A binder that settles against exposed β-strands has to cover oily side chains without leaving their charged and polar neighbours stripped of water and unpaired. That is the problem posed by this largely strand-built site on a DUF6504 domain-containing protein from unclassified Anaerolineae.

Target sequence: MTSVEYRELVTVVPLTCGKLPLEFTWRGRRHRVRSVESFHTETKSHRNGVIQRRFFRLRTASGMRCLLSQEVERETWHLEKVLINQGGVR

Starting nanobody (VHH): QVQLVESGGGLVQSGDSLRLSCTASGRTSSIFSMGWYRQAPGKRRELVADIFSDGGTNYADSVKGRFTISRDNTKDTVYLQMNSLKPEDTAVYYCNAVTWNPEDNYWGKGTQVTVSS

In silico complex, binder last:
Amino acid sequence: MTSVEYRELVTVVPLTCGKLPLEFTWRGRRHRVRSVESFHTETKSHRNGVIQRRFFRLRTASGMRCLLSQEVERETWHLEKVLINQGGVR
Amino acid sequence: QVQLVESGGGLVQSGDSLRLSCTASGRTSSIFSMGWYRQAPGKRRELVADIFSDGGTNYADSVKGRFTISRDNTKDTVYLQMNSLKPEDTAVYYCNAVTWNPEDNYWGKGTQVTVSS
């Protein structure tokens, strides 16, 4: 699997209960989340506290597969990378 | 489908402890997170605590340090250990499960917790 790294800030509309991203806006375009394929939390200790990031691998309604991250304390989201399947016609 | 059954609610005095349990059944392998919400009369349902498939947890600020969410070895049962209970913790506590599909969201029937002063 090949990926393109972006690490760009995005705006997210969360699920009603606040657990999953429903939609994100990247480069002015809205992307609706169809499914979450995997999830993990990364926790780092720093002198001034704990930094927690949540990573969501997801598939959009348009078929894009990507990795979103949330910095929990700052409530900010980034599109980390877009995943590209090899072997298919583009 | 996922079904959720809560237990462990009751009437206790301020300062007491109580432990809630929620057991999931059905297609439990699809569960992304489980957790607890509560609703007091005249108030909106609010998150209390949840636990994600990777073991990560969240707590409402009002319960941090007093409540602990945990999960059994099978991952089908979650617990909410509630210590140092206050009258303001009085509510119906609902179990919630979310699957890998963002539109799949399941709720239990709720269990009453009443904390007298």
């Amino acid at each position: 699997m090949t990926s393109v790294e972006y690490r760009e800030l995005v705006t997210v509309v969360p699920l009603t209960c606040g657990k999953l991203p429903l939609e994100f806006t990247w480069r002015g375009r809205r992307h609706r989340v169809r499914s979450v394929e995997s999830f993990h939390t990364e926790t780092k200790s720093h002198r001034n506290g704990v930094i927690q990031r949540r990573f969501f691998r997801l598939r959009t309604a348009s078929g894009m597969r990507c990795l979103l991250s949330q910095e929990v304390e700052r409530e900010t989201w980034h599109l980390e990378k877009v995943l590209i399947n090899q072997g298919g016609v583009r | 489908q996922v079904q959720l059954v809560e237990s462990g609610g009751g009437l206790v005095q301020s300062g007491d402890s109580l432990r809630l349990s929620c057991t999931a059944s059905g297609r439990t392998s699809s569960i992304f997170s489980m957790g607890w919400y509560r609703q007091a009369p005249g108030k909106r349902r609010e998150l209390v605590a949840d636990i994600f498939s990777d073991g990560g947890t969240n707590y409402a600020d009002s319960v941090k340090g007093r409540f602990t969410i945990s999960r059994d070895n099978t991952k089908d049962t979650v617990y909410l250990q509630m210590n140092s209970l206050k009258p303001e913790d009085t509510a119906v506590y609902y179990c919630n499960a979310v699957t890998w599909n963002p539109e799949d969201n399941y709720w239990g029937k709720g269990t009453q917790v009443t904390v007298s002063s």

All structures and binding outcomes here are computed, and none has been measured. Numbering runs sequentially along each chain and follows no antibody scheme. Substitutions are always in the binder, and target residues are marked as such.

## Mutant 1: positions 32 and 98

Due to tyrosine in place of Phe32 in CDR1 and proline in place of Val98 in CDR3, the predicted interaction is undermined. Proline restricts the backbone, but neither this mutant nor the starting nanobody can be placed reliably on the target, so contacts offer no explanation.

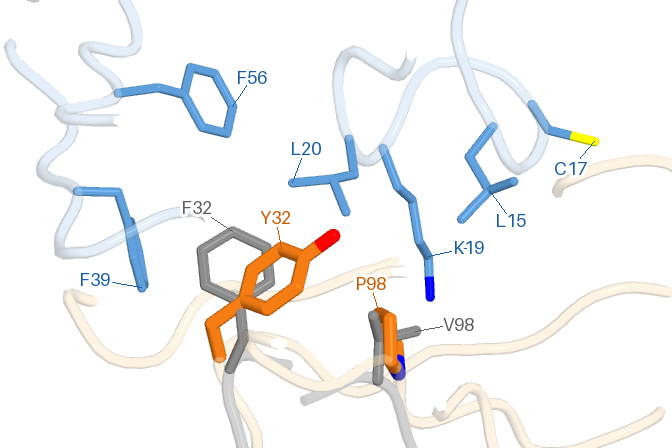
Tyrosine in place of Phe32 and proline in place of Val98 (old side chains gray, new orange), with target Lys19, Leu20 and Phe39 (blue). Dashes in these pictures mark polar contacts in a single prediction; the text follows the consensus of the predictions, so the two can differ.

## Mutant 2: positions 52 and 102

Carrying glycine in place of Phe52 in CDR2 and asparagine in place of Pro102 in CDR3, the modelled complex appears less stable than the running best. Both substitutions could loosen their loops, though no dependable structure supports that inference.

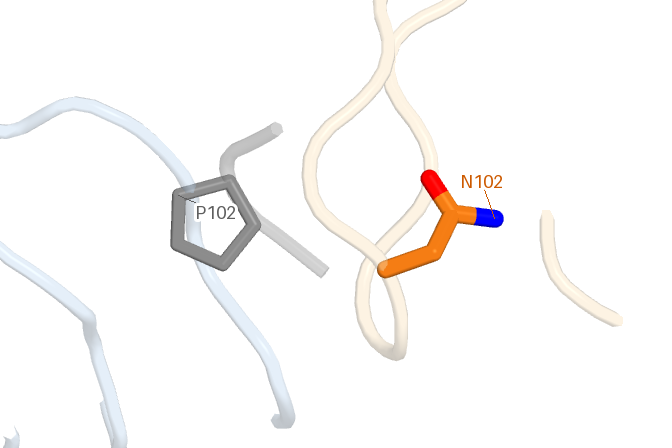
Asparagine in place of Pro102, with the old binder laid onto the new pose and no target residue near enough to draw.

## Mutant 3: positions 54 and 102

With serine in place of Asp54 in CDR2 and glutamate in place of Pro102, the result for predicted binding is a loss relative to the running best. A negative charge moves between loops, but its partners, if any, are unresolved.

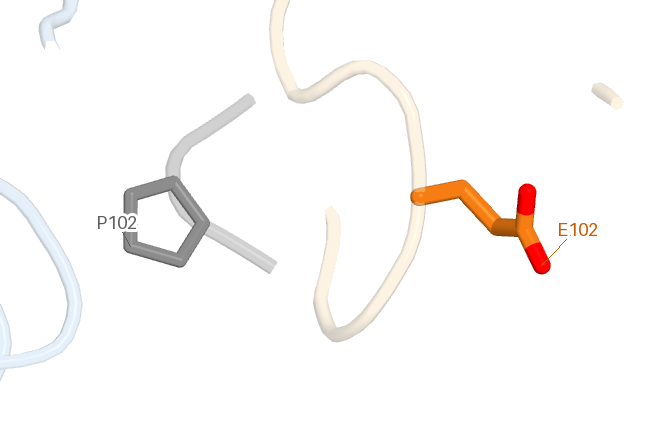
Glutamate in place of Pro102, with the old binder overlaid on the new pose and no target residue within drawing range.

## Mutant 4: positions 52 and 54

Glycine in place of Phe52 and valine in place of Asp54 together undermine the computed interaction. CDR2 gives up an aromatic ring and a carboxylate, and the binder's placement remains uncertain.

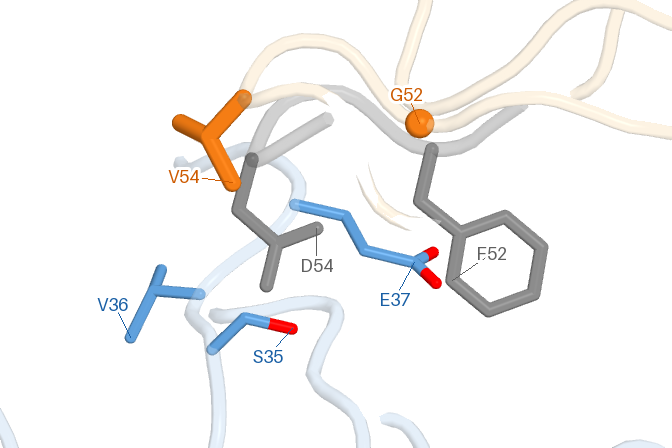
Glycine in place of Phe52 and valine in place of Asp54 near target Ser35, Val36 and Glu37, with the old binder overlaid on the new pose.

## Mutant 5: positions 32, 53 and 103

Carrying valine in place of Phe32, arginine in place of Ser53 and valine in place of Glu103, the predicted complex appears less stable than the running best. All three CDRs change and the net charge rises, again without a trustworthy interface to interpret.

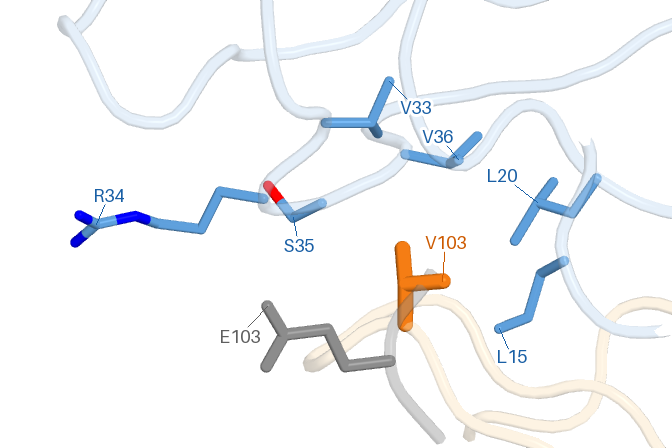
Valine in place of Glu103 near target Leu20, Val33 and Arg34, with the old binder overlaid on the new pose.

## Mutant 6: positions 32 and 50

For histidine in place of Phe32 and proline in place of Asp50 in CDR2, predicted binding shows a loss. Proline removes a charge and a backbone hydrogen-bond donor, but the cause cannot be traced to contacts. The starting nanobody remains the running best.

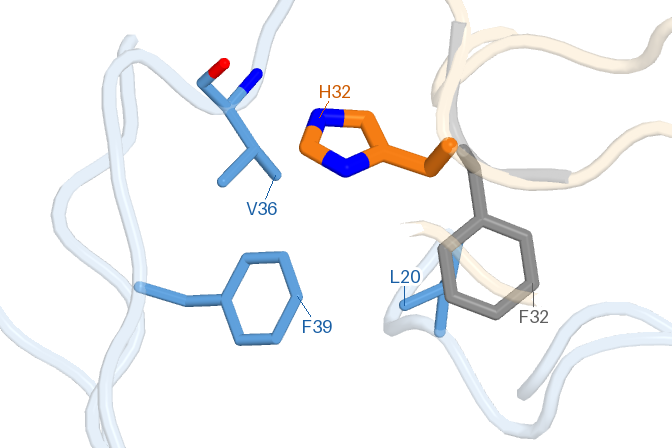
Histidine in place of Phe32 near target Leu20, Val36 and Phe39, with the old binder overlaid on the new pose.

## Mutant 7: positions 56, 98 and 105

Due to serine in place of Gly56, glycine in place of Val98 and serine in place of Asn105, the predicted interaction is reinforced. All three are carried forward, and the binder now has a well-defined placement.

In CDR2, Ser56 rests against target Thr41 and hydrogen-bonds to it. In CDR3, Ser105 only grazes target Cys17, and Gly98 makes no lasting contact. Removing the branched valine may let that loop settle, but no single substitution can be credited.

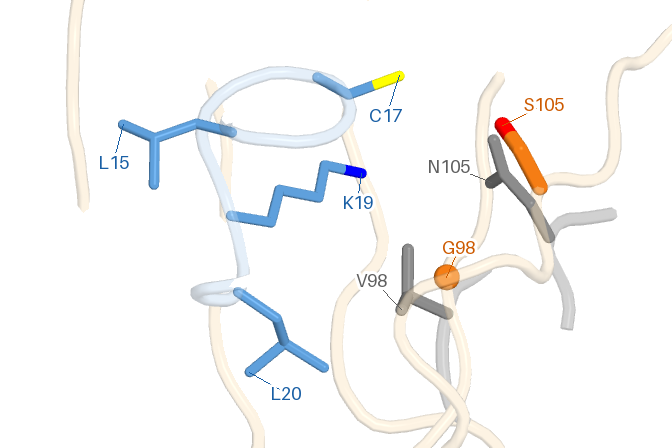
Glycine in place of Val98 and serine in place of Asn105, with target Cys17, Lys19 and Leu20.

## Mutant 8: positions 54, 56 and 102

Carrying asparagine in place of Asp54, valine in place of Ser56 and leucine in place of Pro102, the modelled complex appears far less stable than the running best. Previously, Asp54 lies against target Phe39 and His40, both Asp54 and Ser56 hydrogen-bond to target Thr41, and Pro102 sits on target Leu20 and Val33. Disturbing both patches at once may be why the mutant has no reliable placement.

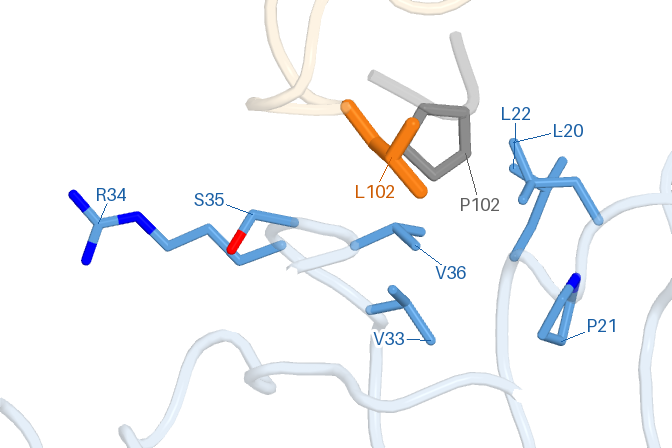
Leucine in place of Pro102, with target Leu20, Leu22 and Val33.

## Mutant 9: positions 52, 98 and 100

With tyrosine in place of Phe52, asparagine in place of Gly98 and tyrosine in place of Trp100, predicted binding is roughly at parity with the running best. Tyr52 keeps the ring's contacts with target Lys19, Phe39 and Arg54 and adds a hydrogen bond to that arginine, while Asn98 reaches target Lys19.

In CDR3, Tyr100 still touches target Val36 but loses tryptophan's backbone hydrogen bond to it, along with contacts to target Ser38 and Phe39. Gains and losses plausibly cancel, and nothing is carried forward.

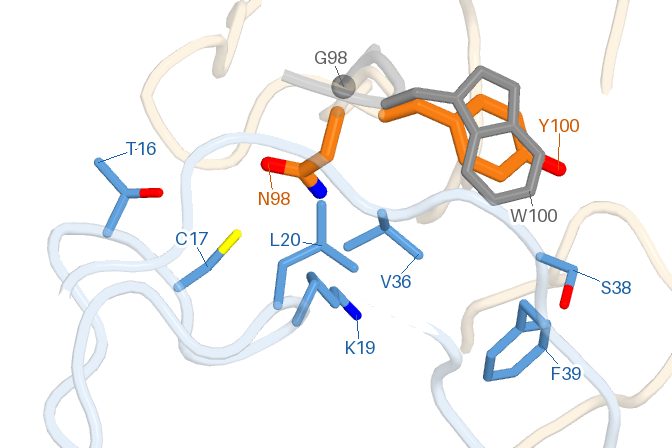
Tyrosine in place of Trp100 and asparagine in place of Gly98, with target Lys19, Val36, Ser38 and Phe39.

## Mutant 10: positions 50, 52 and 102

Due to serine in place of Asp50, methionine in place of Phe52 and leucine in place of Pro102, the predicted interaction is severely undermined. In the running best, Asp50 forms a salt bridge with target Lys19, which neutral serine cannot reproduce. The ring beside that lysine and the proline go too, so any of the three could explain the loss of a defined pose.

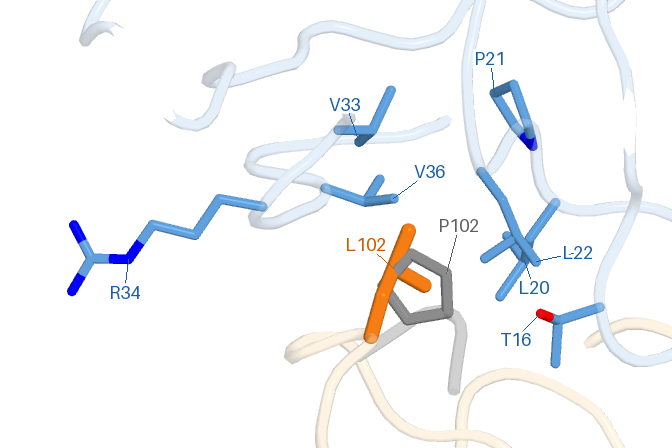
Leucine in place of Pro102, with target Thr16, Leu20 and Val33.

## Mutant 11: positions 32, 96 and 102

Carrying tryptophan in place of Phe32, tyrosine in place of Asn96 and histidine in place of Pro102, the computed complex appears much less stable than the running best. Before the change, Phe32 contacts target Leu20 and Phe39, and Asn96 in CDR3 hydrogen-bonds to target Lys19. Each replacement is larger, so crowding is plausible, but the new structure is too uncertain to show it.

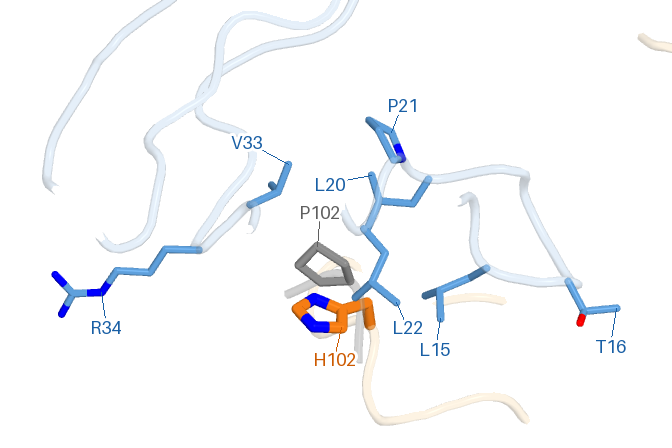
Histidine in place of Pro102, with target Leu20, Leu22 and Val33.

## Mutant 12: positions 56 and 102

For asparagine in place of Ser56 and alanine in place of Pro102, the result is a loss in predicted binding. The placement again becomes unclear. Asparagine may fit poorly beside target Thr41, or alanine may lack the rigidity and surface that proline brings to target Leu20 and Val33.

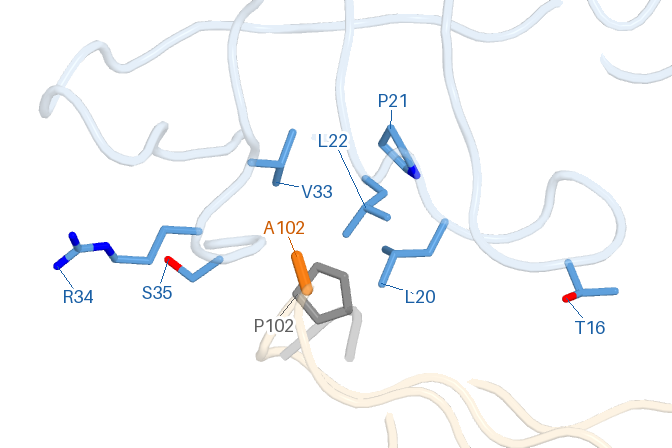
Alanine in place of Pro102, with target Leu20, Val33 and Ser35.

## Mutant 13: positions 33, 52 and 104

Phenylalanine in place of Ser33, tryptophan in place of Phe52 and leucine in place of Asp104 together reinforce the predicted interaction, giving a new running best. In CDR1, Phe33 gives up serine's hydrogen bond to target Lys19 but spreads across target Thr16, Lys19 and Leu20. Trp52 keeps the old ring's partners and adds target Phe56. Leu104, in CDR3, has no persistent target contact, like the aspartate before it.

Broader rings probably suit the lysine's hydrocarbon stem and its oily neighbours. New hydrogen bonds from Asn58 to target Gln52 and from Ser105 to target Thr16 may also help, although one from the Thr57 backbone to target Arg54 disappears.

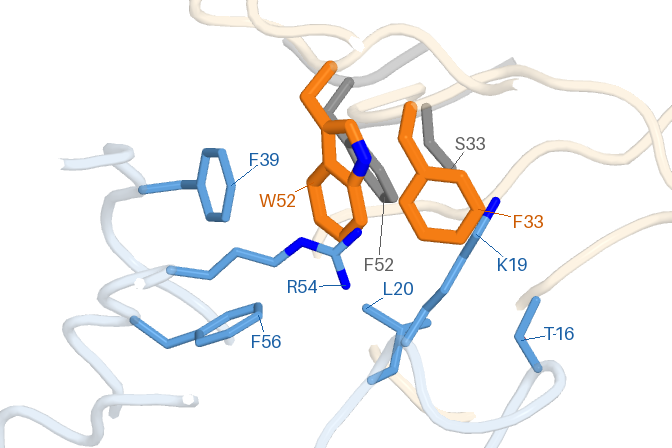
Tryptophan in place of Phe52 and phenylalanine in place of Ser33, with target Lys19, Leu20, Phe39 and Phe56.

## Mutant 14: positions 33 and 99

Carrying tryptophan in place of Phe33 and valine in place of Thr99, the modelled complex appears about as stable as the running best, which is retained. Trp33 keeps target Thr16 and Lys19 but loses target Leu20, which Trp52 picks up. Tyr37 and Asp50 no longer press against the lysine. Val99 in CDR3, like threonine, merely brushes target Leu20. The larger ring seems to redistribute contacts without net benefit.

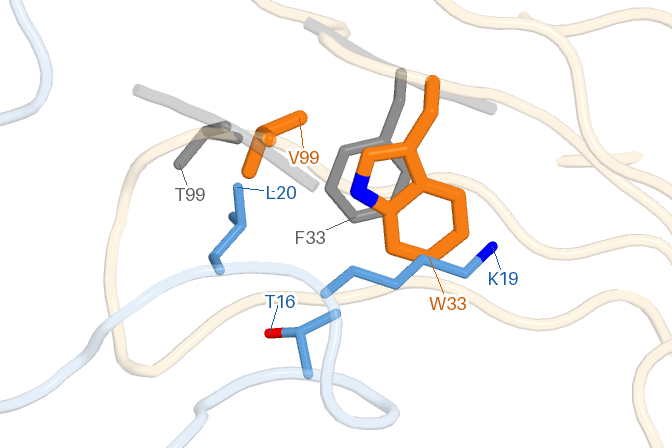
Tryptophan in place of Phe33 and valine in place of Thr99, with target Thr16, Lys19 and Leu20.

## Mutant 15: positions 32 and 56

With leucine in place of Phe32 and alanine in place of Ser56, predicted binding shows a large gain over the running best, and both are carried forward. Yet Phe32 touches target Leu20, Val36, Phe39 and Phe56, and of these Leu32 keeps only Phe39. Ala56 stays against target Thr41 without serine's hydrogen bond, which is evidently dispensable.

Nearby, Phe33 trades target Thr16 for target Cys17, framework Tyr37 exchanges packing against that cysteine for a hydrogen bond to its backbone, and Trp52 reaches target Leu20. Smaller side chains may let their neighbours seat better, but the contacts do not explain the size of the gain.

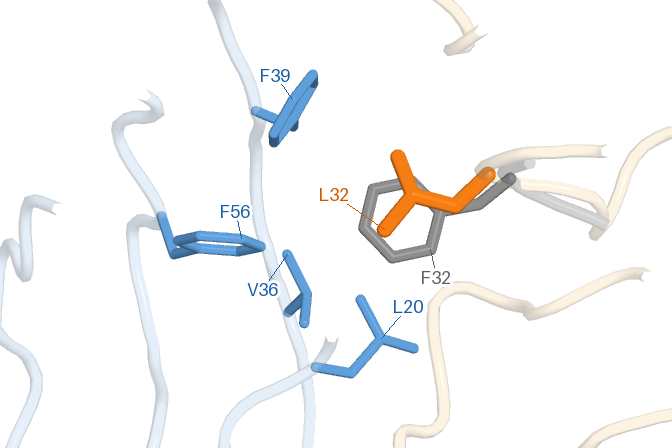
Leucine in place of Phe32, with target Leu20, Val36, Phe39 and Phe56.

## Mutant 16: positions 33 and 98

Due to leucine in place of Phe33 and lysine in place of Gly98, the predicted interaction is sharply undermined. In the running best, Phe33 covers target Cys17, Lys19 and Leu20, while Gly98 just skims that leucine. Losing the flat ring, or adding a long positive side chain near target Lys19, could be responsible, but the mutant's pose is too doubtful to tell.

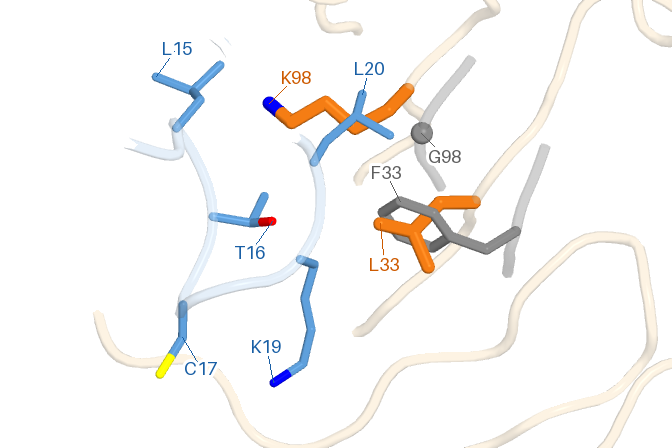
Leucine in place of Phe33 and lysine in place of Gly98, with target Cys17, Lys19 and Leu20.

## What the target wants

The overall best is mutant 15, with a confidently modelled interface and far better predicted binding than the start. It carries Leu32, Phe33, Trp52, Ala56, Gly98, Leu104 and Ser105.

Final sequence: QVQLVESGGGLVQSGDSLRLSCTASGRTSSILFMGWYRQAPGKRRELVADIWSDGATNYADSVKGRFTISRDNTKDTVYLQMNSLKPEDTAVYYCNAGTWNPELSYWGKGTQVTVSS

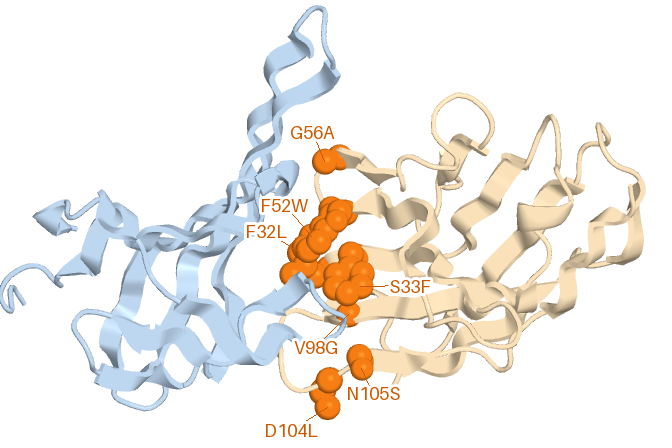
The final complex, with the target pale blue, the binder pale orange and side chains that differ from the start as orange spheres.

The predictions favor surrounding target Lys19 with aromatic rings at binder positions 33 and 52, a hydrogen bond from Tyr37, and an acid at 50 that also pairs with target Arg54. Around this centre, Asp54 hydrogen-bonds to target Thr41, and Asn58 to target Gln52 and Arg54. In CDR3, Trp100 pairs its backbone with target Val36, Pro102 fits against target Leu20, Leu22 and Val33, and Glu103 forms a salt bridge with target Arg32.

They also favor modest size beside these anchors: leucine at 32, alanine at 56 and glycine at 98. They argue against replacing Pro102 or Asp50, since every mutant that does so fares worse, and against valine or asparagine at 56 and proline or lysine at 98. No substitution is tested alone, so each preference is an inference from combinations.